# Designing a minibinder for leucyl/phenylalanyl-tRNA–protein transferase

The target is bacterial leucyl/phenylalanyl-tRNA–protein transferase.

Target sequence: MTEITSDDLLYGYMNGIFPMAEEDGTIYWYSPDPRAIIPLDTYKPSRSLRPVLNKGIFEIRVNTRFKEVIQCCAGPRPVAPGDEQEGTWISADIIEMYTGLHEQGYAHSVEAWRENHLVGGLYGVCINSVFFGESMFSKESNASKVAFHYLIQILKTNHFTLLDTQFMNDNVRRYGAIEIPREQYLLALKRGLGIKTKFDPAGIGTGKNNQDPLFL

Starting binder: MEEIRLDDKSILIKIGNLIILEYYFDDGKRKGWIIIKSDKLTEEIIEKMIKIGKRLSKNPYKF

The predicted pose of the binder on its target:
């Protein structure tokens, strides 16, 4: 595959397409209809998550181990009995491309830590008031759910207008994802790209002492 | 621009060095664009894109 630059990635997102790698490493771009999003104004943590949040079991850090997060997202996933293991779309090239975006301040990780071990998290891309959720992983029950809860708090506090999740699946459905027509998504995207903000975790807290969020 | 209908559910469109597959999934409600940059339209590319379109009918695990 010809080299894909950070500008290519950003241009794609701004036009409603996103990349995924095939088994052979070839990167294709996608524009599904309908498109999955998570409405920020209707998200609520599940009843079972609330005690986990209240107990402060996980420490949340932002942007401290982006490359490790995306590497974990590229790893094997648990599968239900009778199901096949899906191949990963996060190739070595994808990891390099998005680590480059992170170094430029466009990609972010929200990380769940326990006893100073990274046990869950997520990463995504931020352009103005739009967050494109890319992938998440969890090594312990609720780790990614807590990371996601903090993502929502960061997005709401900073007046983000759109949380894109690309495809509907069982994972994002649990977080309240809905499908909207691609045409409606593109209008929401255009509006959100016109509203400037920053992915700033300041004031959200980390659940533990002295783990300051990285500021990009 | 060149346009080739591959079957009743899919249209291949070539615009310069972009190859676009527009594919309707089996439910008739979902569709999508699958896009690759290539100077050549080969049978291998066509077969691969069709295979991806069929796989996407189950929505991939992503976020």
């Amino acid at each position: 595959m010809t080299e894909i630059t950070s500008d290519d990635l950003l241009y794609g997102y701004m036009n409603g397409i996103f990349p995924m790698a095939e088994e052979d490493g070839t990167i294709y771009w996608y524009s599904p209809d309908p498109r999955a999003i998570i409405p920020l104004d209707t998200y609520k943590p599940s009843r079972s998550l609330r005690p986990v949040l209240n107990k402060g079991i996980f420490e949340i850090r932002v942007n401290t181990r982006f490359k490790e997060v995306i590497q974990c997202c590229a790893g094997p996933r648990p599968v239900a009995p009778g199901d096949e293991q899906e191949g990963t779309w996060i190739s070595a090239d994808i990891i390099e491309m998005y680590t480059g975006l992170h170094e430029q301040g466009y990609a972010h990780s929200v990380e769940a830590w326990r006893e100073n071990h990274l046990v869950g998290g997520l990463y995504g891309v931020c352009i103005n008031s739009v967050f494109f959720g890319e992938s998440m992983f969890s090594k312990e029950s609720n780790a990614s759910k807590v990371a996601f809860h903090y993502l929502i708090q960061i997005l709401k506090t900073n007046h983000f207008t759109l949380l894109d999740t690309q495809f509907m699946n069982d994972n994002v459905r649990r977080y309240g994802a809905i499908e909207i027509p691609r045409e409606q998504y593109l209008l929401a995207l255009k509006r959100g790209l016109g509203i400037k903000t920053k992915f700033d975790p300041a004031g959200i807290g980390t659940g533990k002492n002295n783990q300051d969020p990285l500021f990009l | 621009m060149e346009e080739i209908r591959l079957d009743d559910k899919s249209i291949l469109i070539k615009i310069g060095n972009l190859i676009i597959l527009e594919y309707y999934f089996d439910d008739g409600k979902r569709k999508g664009w699958i896009i690759i940059k290539s100077d050549k339209l080969t049978e291998e590319i066509i077969e691969k894109m069709i295979k991806i379109g069929k796989r996407l009918s189950k929505n991939p695990y992503k976020f």

All structures and outcomes here are computed predictions, and no binding has been measured.

## The binder's central loop and helix

The first mutant, R30D, changes a binder loop arginine that rests against target P34. It scores far below its parent, meaning the best design so far, and is dropped. The prediction finds no reliable placement for the binder. One possible reason is that aspartate is too short to cover P34 and brings negative charge near target D33 and E179.

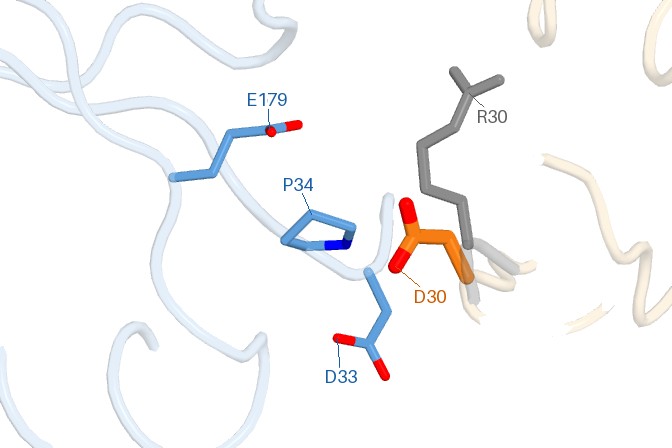
R30D beside target D33, P34 and E179, with the old side chain in gray, the new one in orange and target residues in blue. These views use one predicted model apiece and draw its polar contacts as dashes; the text follows the consensus of the predictions, so the two can differ.

R55Y replaces a helix arginine that forms a salt bridge with target E22. This mutant underperforms badly in silico, and its docking is uncertain. Tyrosine carries no positive charge, so the lost ion pair is a likely cause.

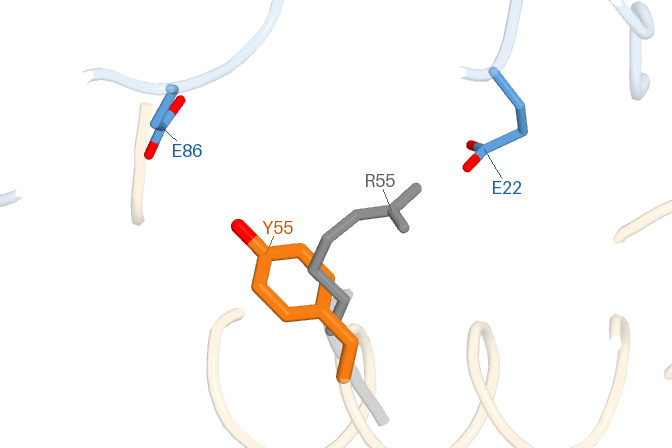
R55Y laid onto the parent's pose, with target E22 and E86.

## The C-terminal tail and flanking contacts

K31A and F63S come together. Binder K31 lies against target D33 and pairs with its backbone, close to the like charge of target R182. Binder F63 sits in a pocket that includes target L122, M136, F148 and V172. The pair scores far below the parent, with no dependable pose. Serine probably leaves the hydrophobic pocket empty, although the two mutations cannot be judged separately.

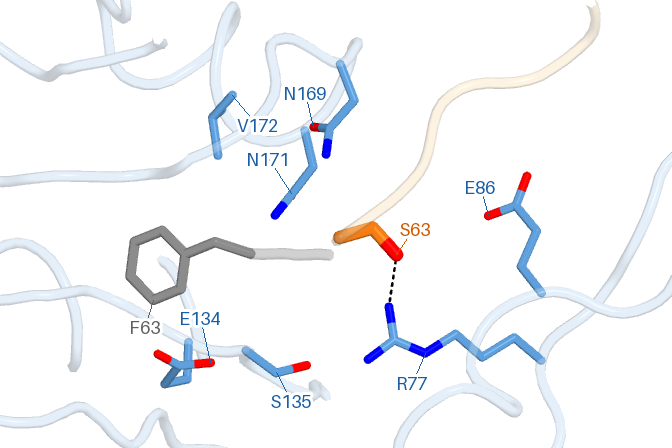
F63S with target residues including E134, S135, N171 and V172.

K48H alters a helix lysine that only grazes target D24 and Y28. The mutant underperforms by a wide margin. H48 touches target E22 and Y28 and hydrogen bonds to the latter, while binder P60 gains a backbone hydrogen bond to target N169. These added contacts do not explain the drop.

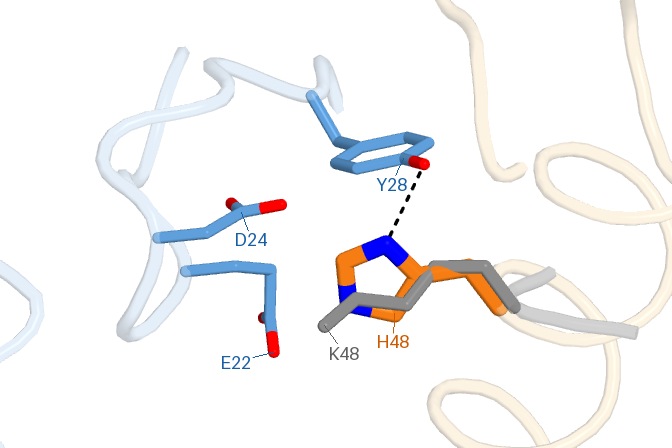
K48H near target E22, D24 and Y28.

P60V with F63Y changes both the tail proline that leans on target F167 and the phenylalanine in the pocket. The result is far below the parent, and the binder cannot be placed with confidence. Valine may loosen the tail, or the added hydroxyl may fit the pocket poorly.

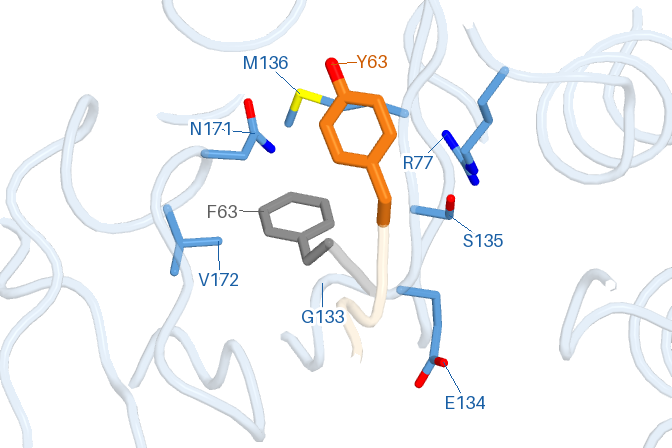
F63Y with target residues including G133, M136 and V172.

Y61W and K62I change adjacent tail residues. Y61 hydrogen bonds to target R77 and touches target N171. K62 runs past target F18, M20, W89 and F167, making a salt bridge with E134 and a hydrogen bond with Q166. In silico the mutant greatly underperforms, and no clear complex emerges. Lysine offers a greasy stem and a charged tip, which isoleucine cannot match, but the bulkier W61 may also contribute.

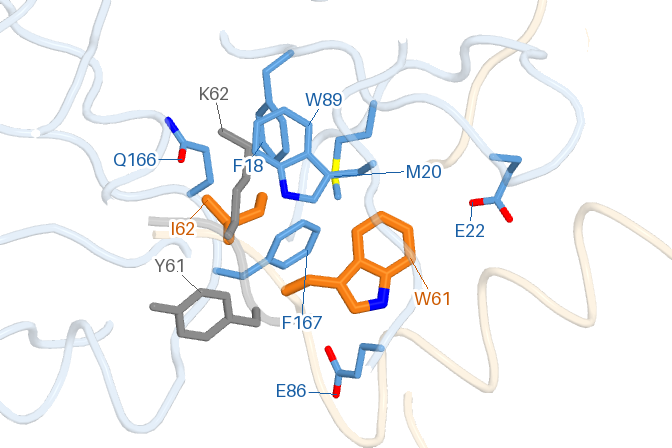
K62I and Y61W with target residues including F18, M20, W89 and F167.

I34L is combined with P60W. Binder I34, on a strand, contacts target Y28 and Y30, while P60 contacts target F167. This mutant scores far below the parent, which is still the starting design. Its position on the target is unresolved. Tryptophan may crowd the tail, and leucine favors strands less than isoleucine does.

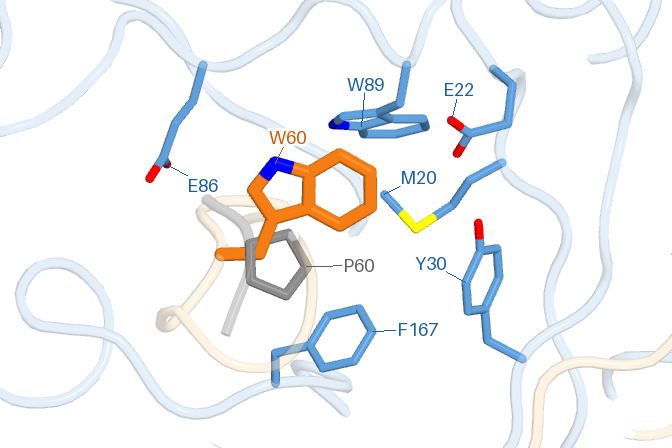
P60W with target residues including Y30, W89 and F167.

## The pairing strand and the loop before it

W33R changes a strand residue that pairs with the backbone of target S31 and lies against S31 and R182. The mutant outperforms in silico and becomes the parent. R33 keeps the pairing and the S31 contact, but no longer packs against R182 and puts a like charge near it. In the binder's tail, N59 gains a contact with target N169 and a hydrogen bond to D170, and the P60 backbone bonds to N169. Y61 loses its hydrogen bond to target R77 and its contact with N171. The local chemistry does not explain the gain, which may reflect the shifted tail.

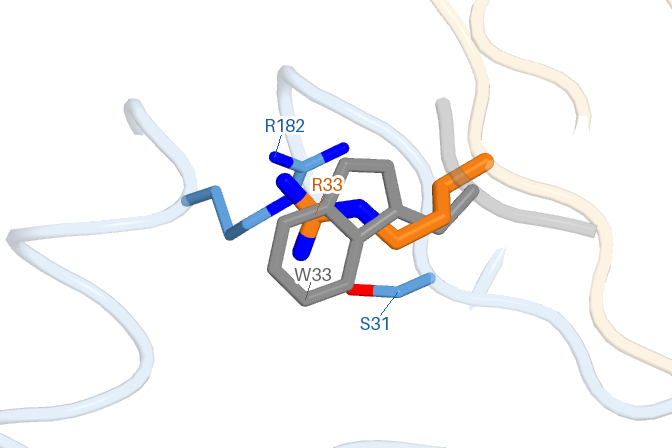
W33R beside target S31 and R182.

R30L puts leucine in place of the loop arginine that touches target P34. It scores far below the new parent and yields no trustworthy pose. A hydrophobic side chain alone is apparently not enough here.

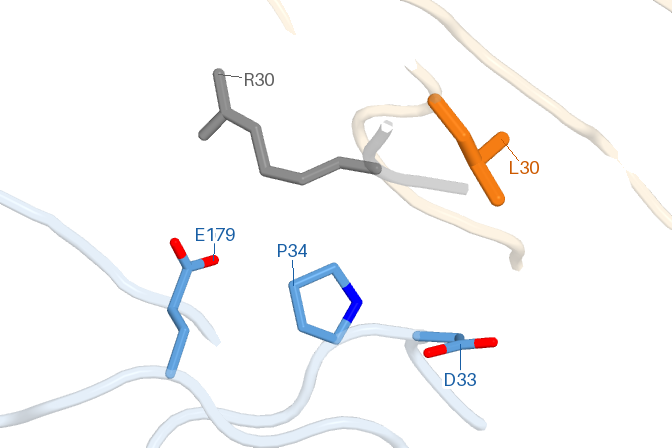
R30L near target D33, P34 and E179.

R30W places an aromatic ring at the same contact with target P34. It too underperforms severely. The binder adopts a different pose, in which W30 makes no lasting contact. Aspartate, leucine and tryptophan all remove a positive charge, suggesting that arginine suits the nearby acidic target residues.

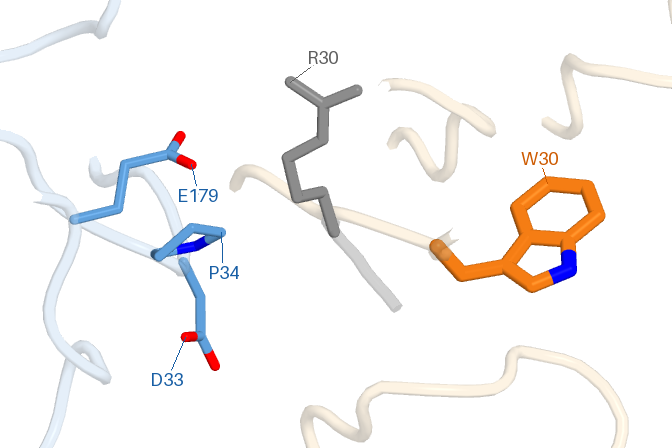
R30W with target D33, P34 and E179.

## The charged rim and the tail pocket

K48R and Y61R are made together. In this parent, K48 forms a salt bridge with target D24, and Y61 rests on target R77. The mutant scores above the parent, and both mutations are carried forward. R48 keeps the salt bridge. R61 lies against target R77 despite their like charges, bonds to it through the backbone, and touches and hydrogen bonds to target N171.

Elsewhere, binder E22 gains a salt bridge with target R182, which binder R33 now also touches. Binder N59 trades its contacts with target N169 and D170 for one with F167. The new polar contacts may account for the gain, but neither mutation can be credited alone.

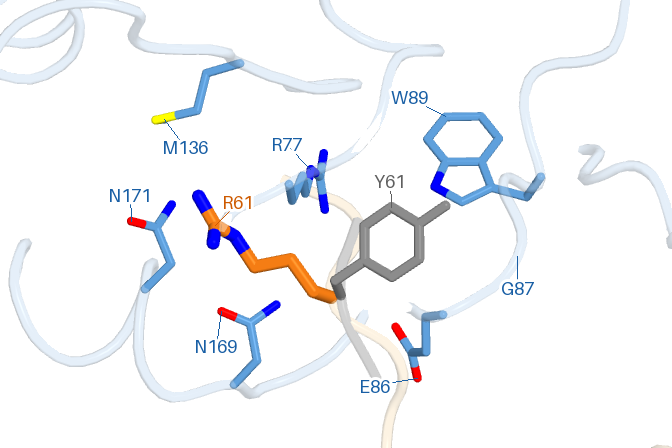
Y61R with target residues including R77, E86 and N171.

D26N neutralizes a binder loop residue that has no stable contact with the target. The mutant underperforms in silico. N26 makes no stable contact either, but binder E22 loses its salt bridge with target R182, binder K31 is no longer near R182, and binder L56 leaves target F167. The effect is probably indirect, perhaps through the shape of the loop.

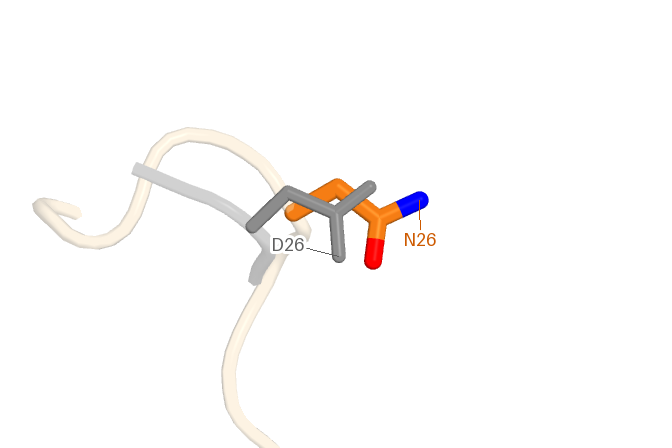
D26N, with no target residue close enough to be drawn.

F63Y is now made alone, adding a hydroxyl to the ring held among target L122, M136, F148 and V172. The mutant scores far below the parent. Y63 is out of the pocket and merely brushes target W89. Binder N59 loses target F167 and M168, and binder R33 stops packing against target R182. The pocket seems to have little tolerance for extra length or polarity at the tip of the ring.

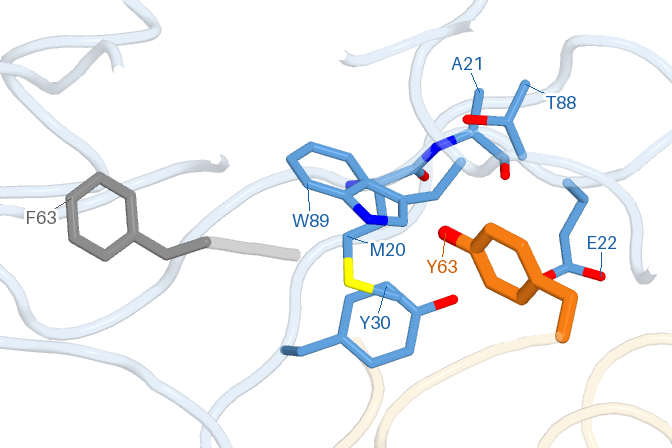
F63Y with the parent laid onto the new pose, near target residues including M20, Y30 and W89.

R33K and P60I alter the strand arginine that touches target S31 and R182 and the proline on target F167. Together they underperform heavily. K33 keeps the backbone pairing but loses its packing, while I60 still touches F167 and makes a backbone hydrogen bond to target N169. Binder E22 loses its bridge to target R182, and binder N59 loses target F167 and M168. Either the shorter lysine or a less rigid tail could be responsible.

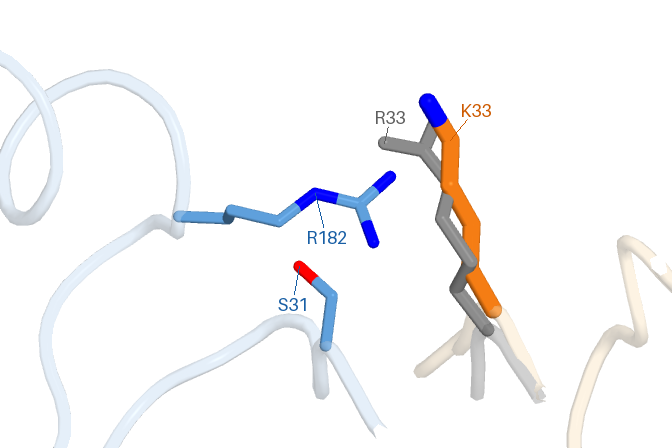
R33K beside target S31 and R182.

E22T with F63H changes the binder glutamate paired with target R182, along with the pocket phenylalanine. This mutant lands far below the parent, without a convincing docked structure. Threonine cannot form the salt bridge, and histidine is smaller and more polar than phenylalanine, so both may matter.

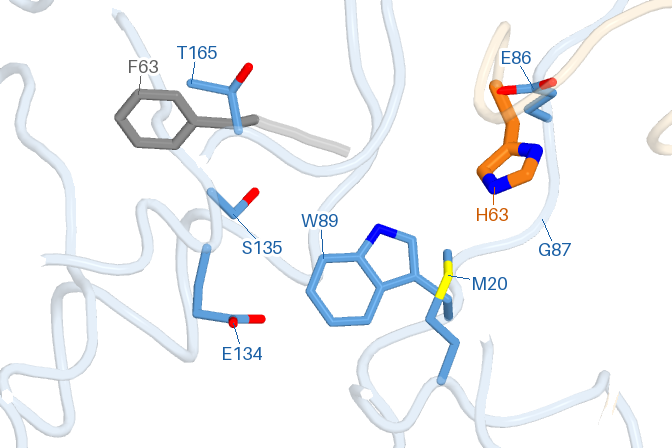
F63H laid onto the parent's pose, with target residues including W89, E134, S135 and T165.

## Along the target's strand

R30W returns on the current parent, again replacing the arginine against target P34. Once more it scores far below. The pose changes and W30 finds no steady partner, so the preference for arginine appears to persist in this background.

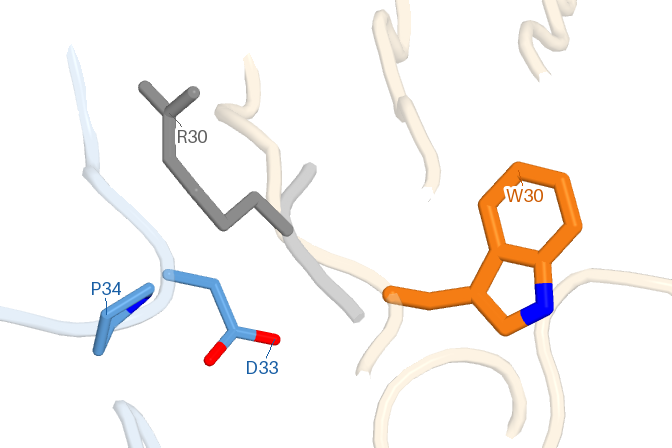
R30W near target D33 and P34.

G32I adds a side chain to a strand glycine that has only glancing contact with target S31 and R182. The mutant outperforms the parent in silico and replaces it. I32 nestles against target Y30, P32 and F167. Binder N59 loses target F167 and M168, and binder R61 loses its backbone hydrogen bond to target R77. Isoleucine probably outweighs these losses by covering a hydrophobic patch, and its branched side chain may also steady the strand.

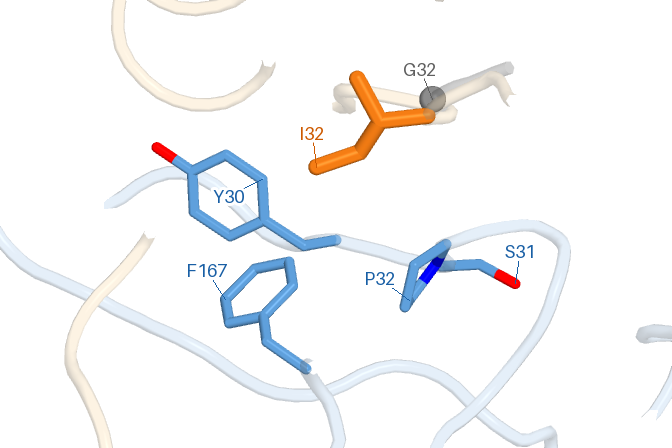
G32I with target Y30, S31, P32 and F167.

K37E reverses the charge of a binder strand residue with no persistent target contact. It scores about level with the parent and is not kept. E37 also has no steady partner, which likely explains the indifference.

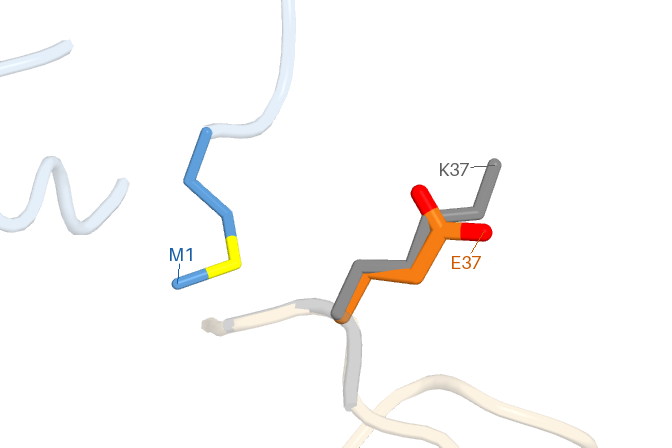
K37E with target M1.

## The whole interface

The best design carries G32I, W33R, K48R and Y61R. It scores far above the starting design, and its interface is predicted with confidence.

Final binder: MEEIRLDDKSILIKIGNLIILEYYFDDGKRKIRIIIKSDKLTEEIIERMIKIGKRLSKNPRKF

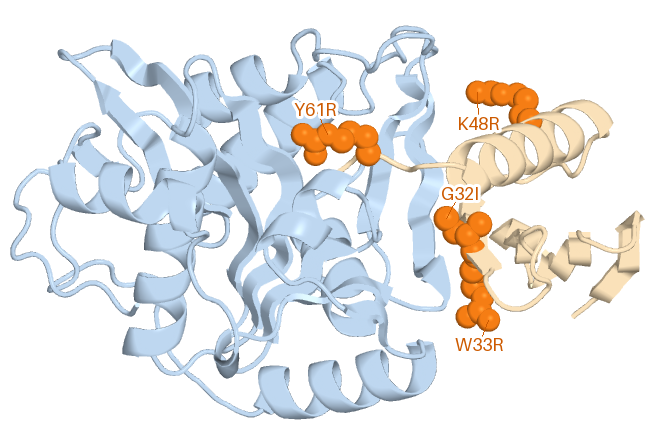
The final complex, with the target in pale blue, the binder in pale orange and side chains that differ from the start as orange spheres.

The predictions favor a binder anchored by its tail and by a paired strand. In the tail, they favor phenylalanine at 63 for the hydrophobic pocket, where even tyrosine fares poorly. They also support a lysine at 62 reaching target E134 and a proline at 60 on target F167, although those positions are changed only in double mutants.

Along the strand, binder residues 31, 33 and 35 pair with the backbone of target D33, S31 and W29. Isoleucines at 32 and 34 cover the hydrophobic surface around target Y30, and arginine is preferred to tryptophan at 33.

Around these anchors, the predictions favor complementary charges: binder R30, R48 and R55 meet target E179, D24 and E22, respectively, and the binder's own E22 meets target R182. Arginine at 61 is supported only together with R48. The changes to avoid are polar replacements for binder F63, loss of the positive side chains at 30, 48 or 55, and D26N, which costs something even without touching the target.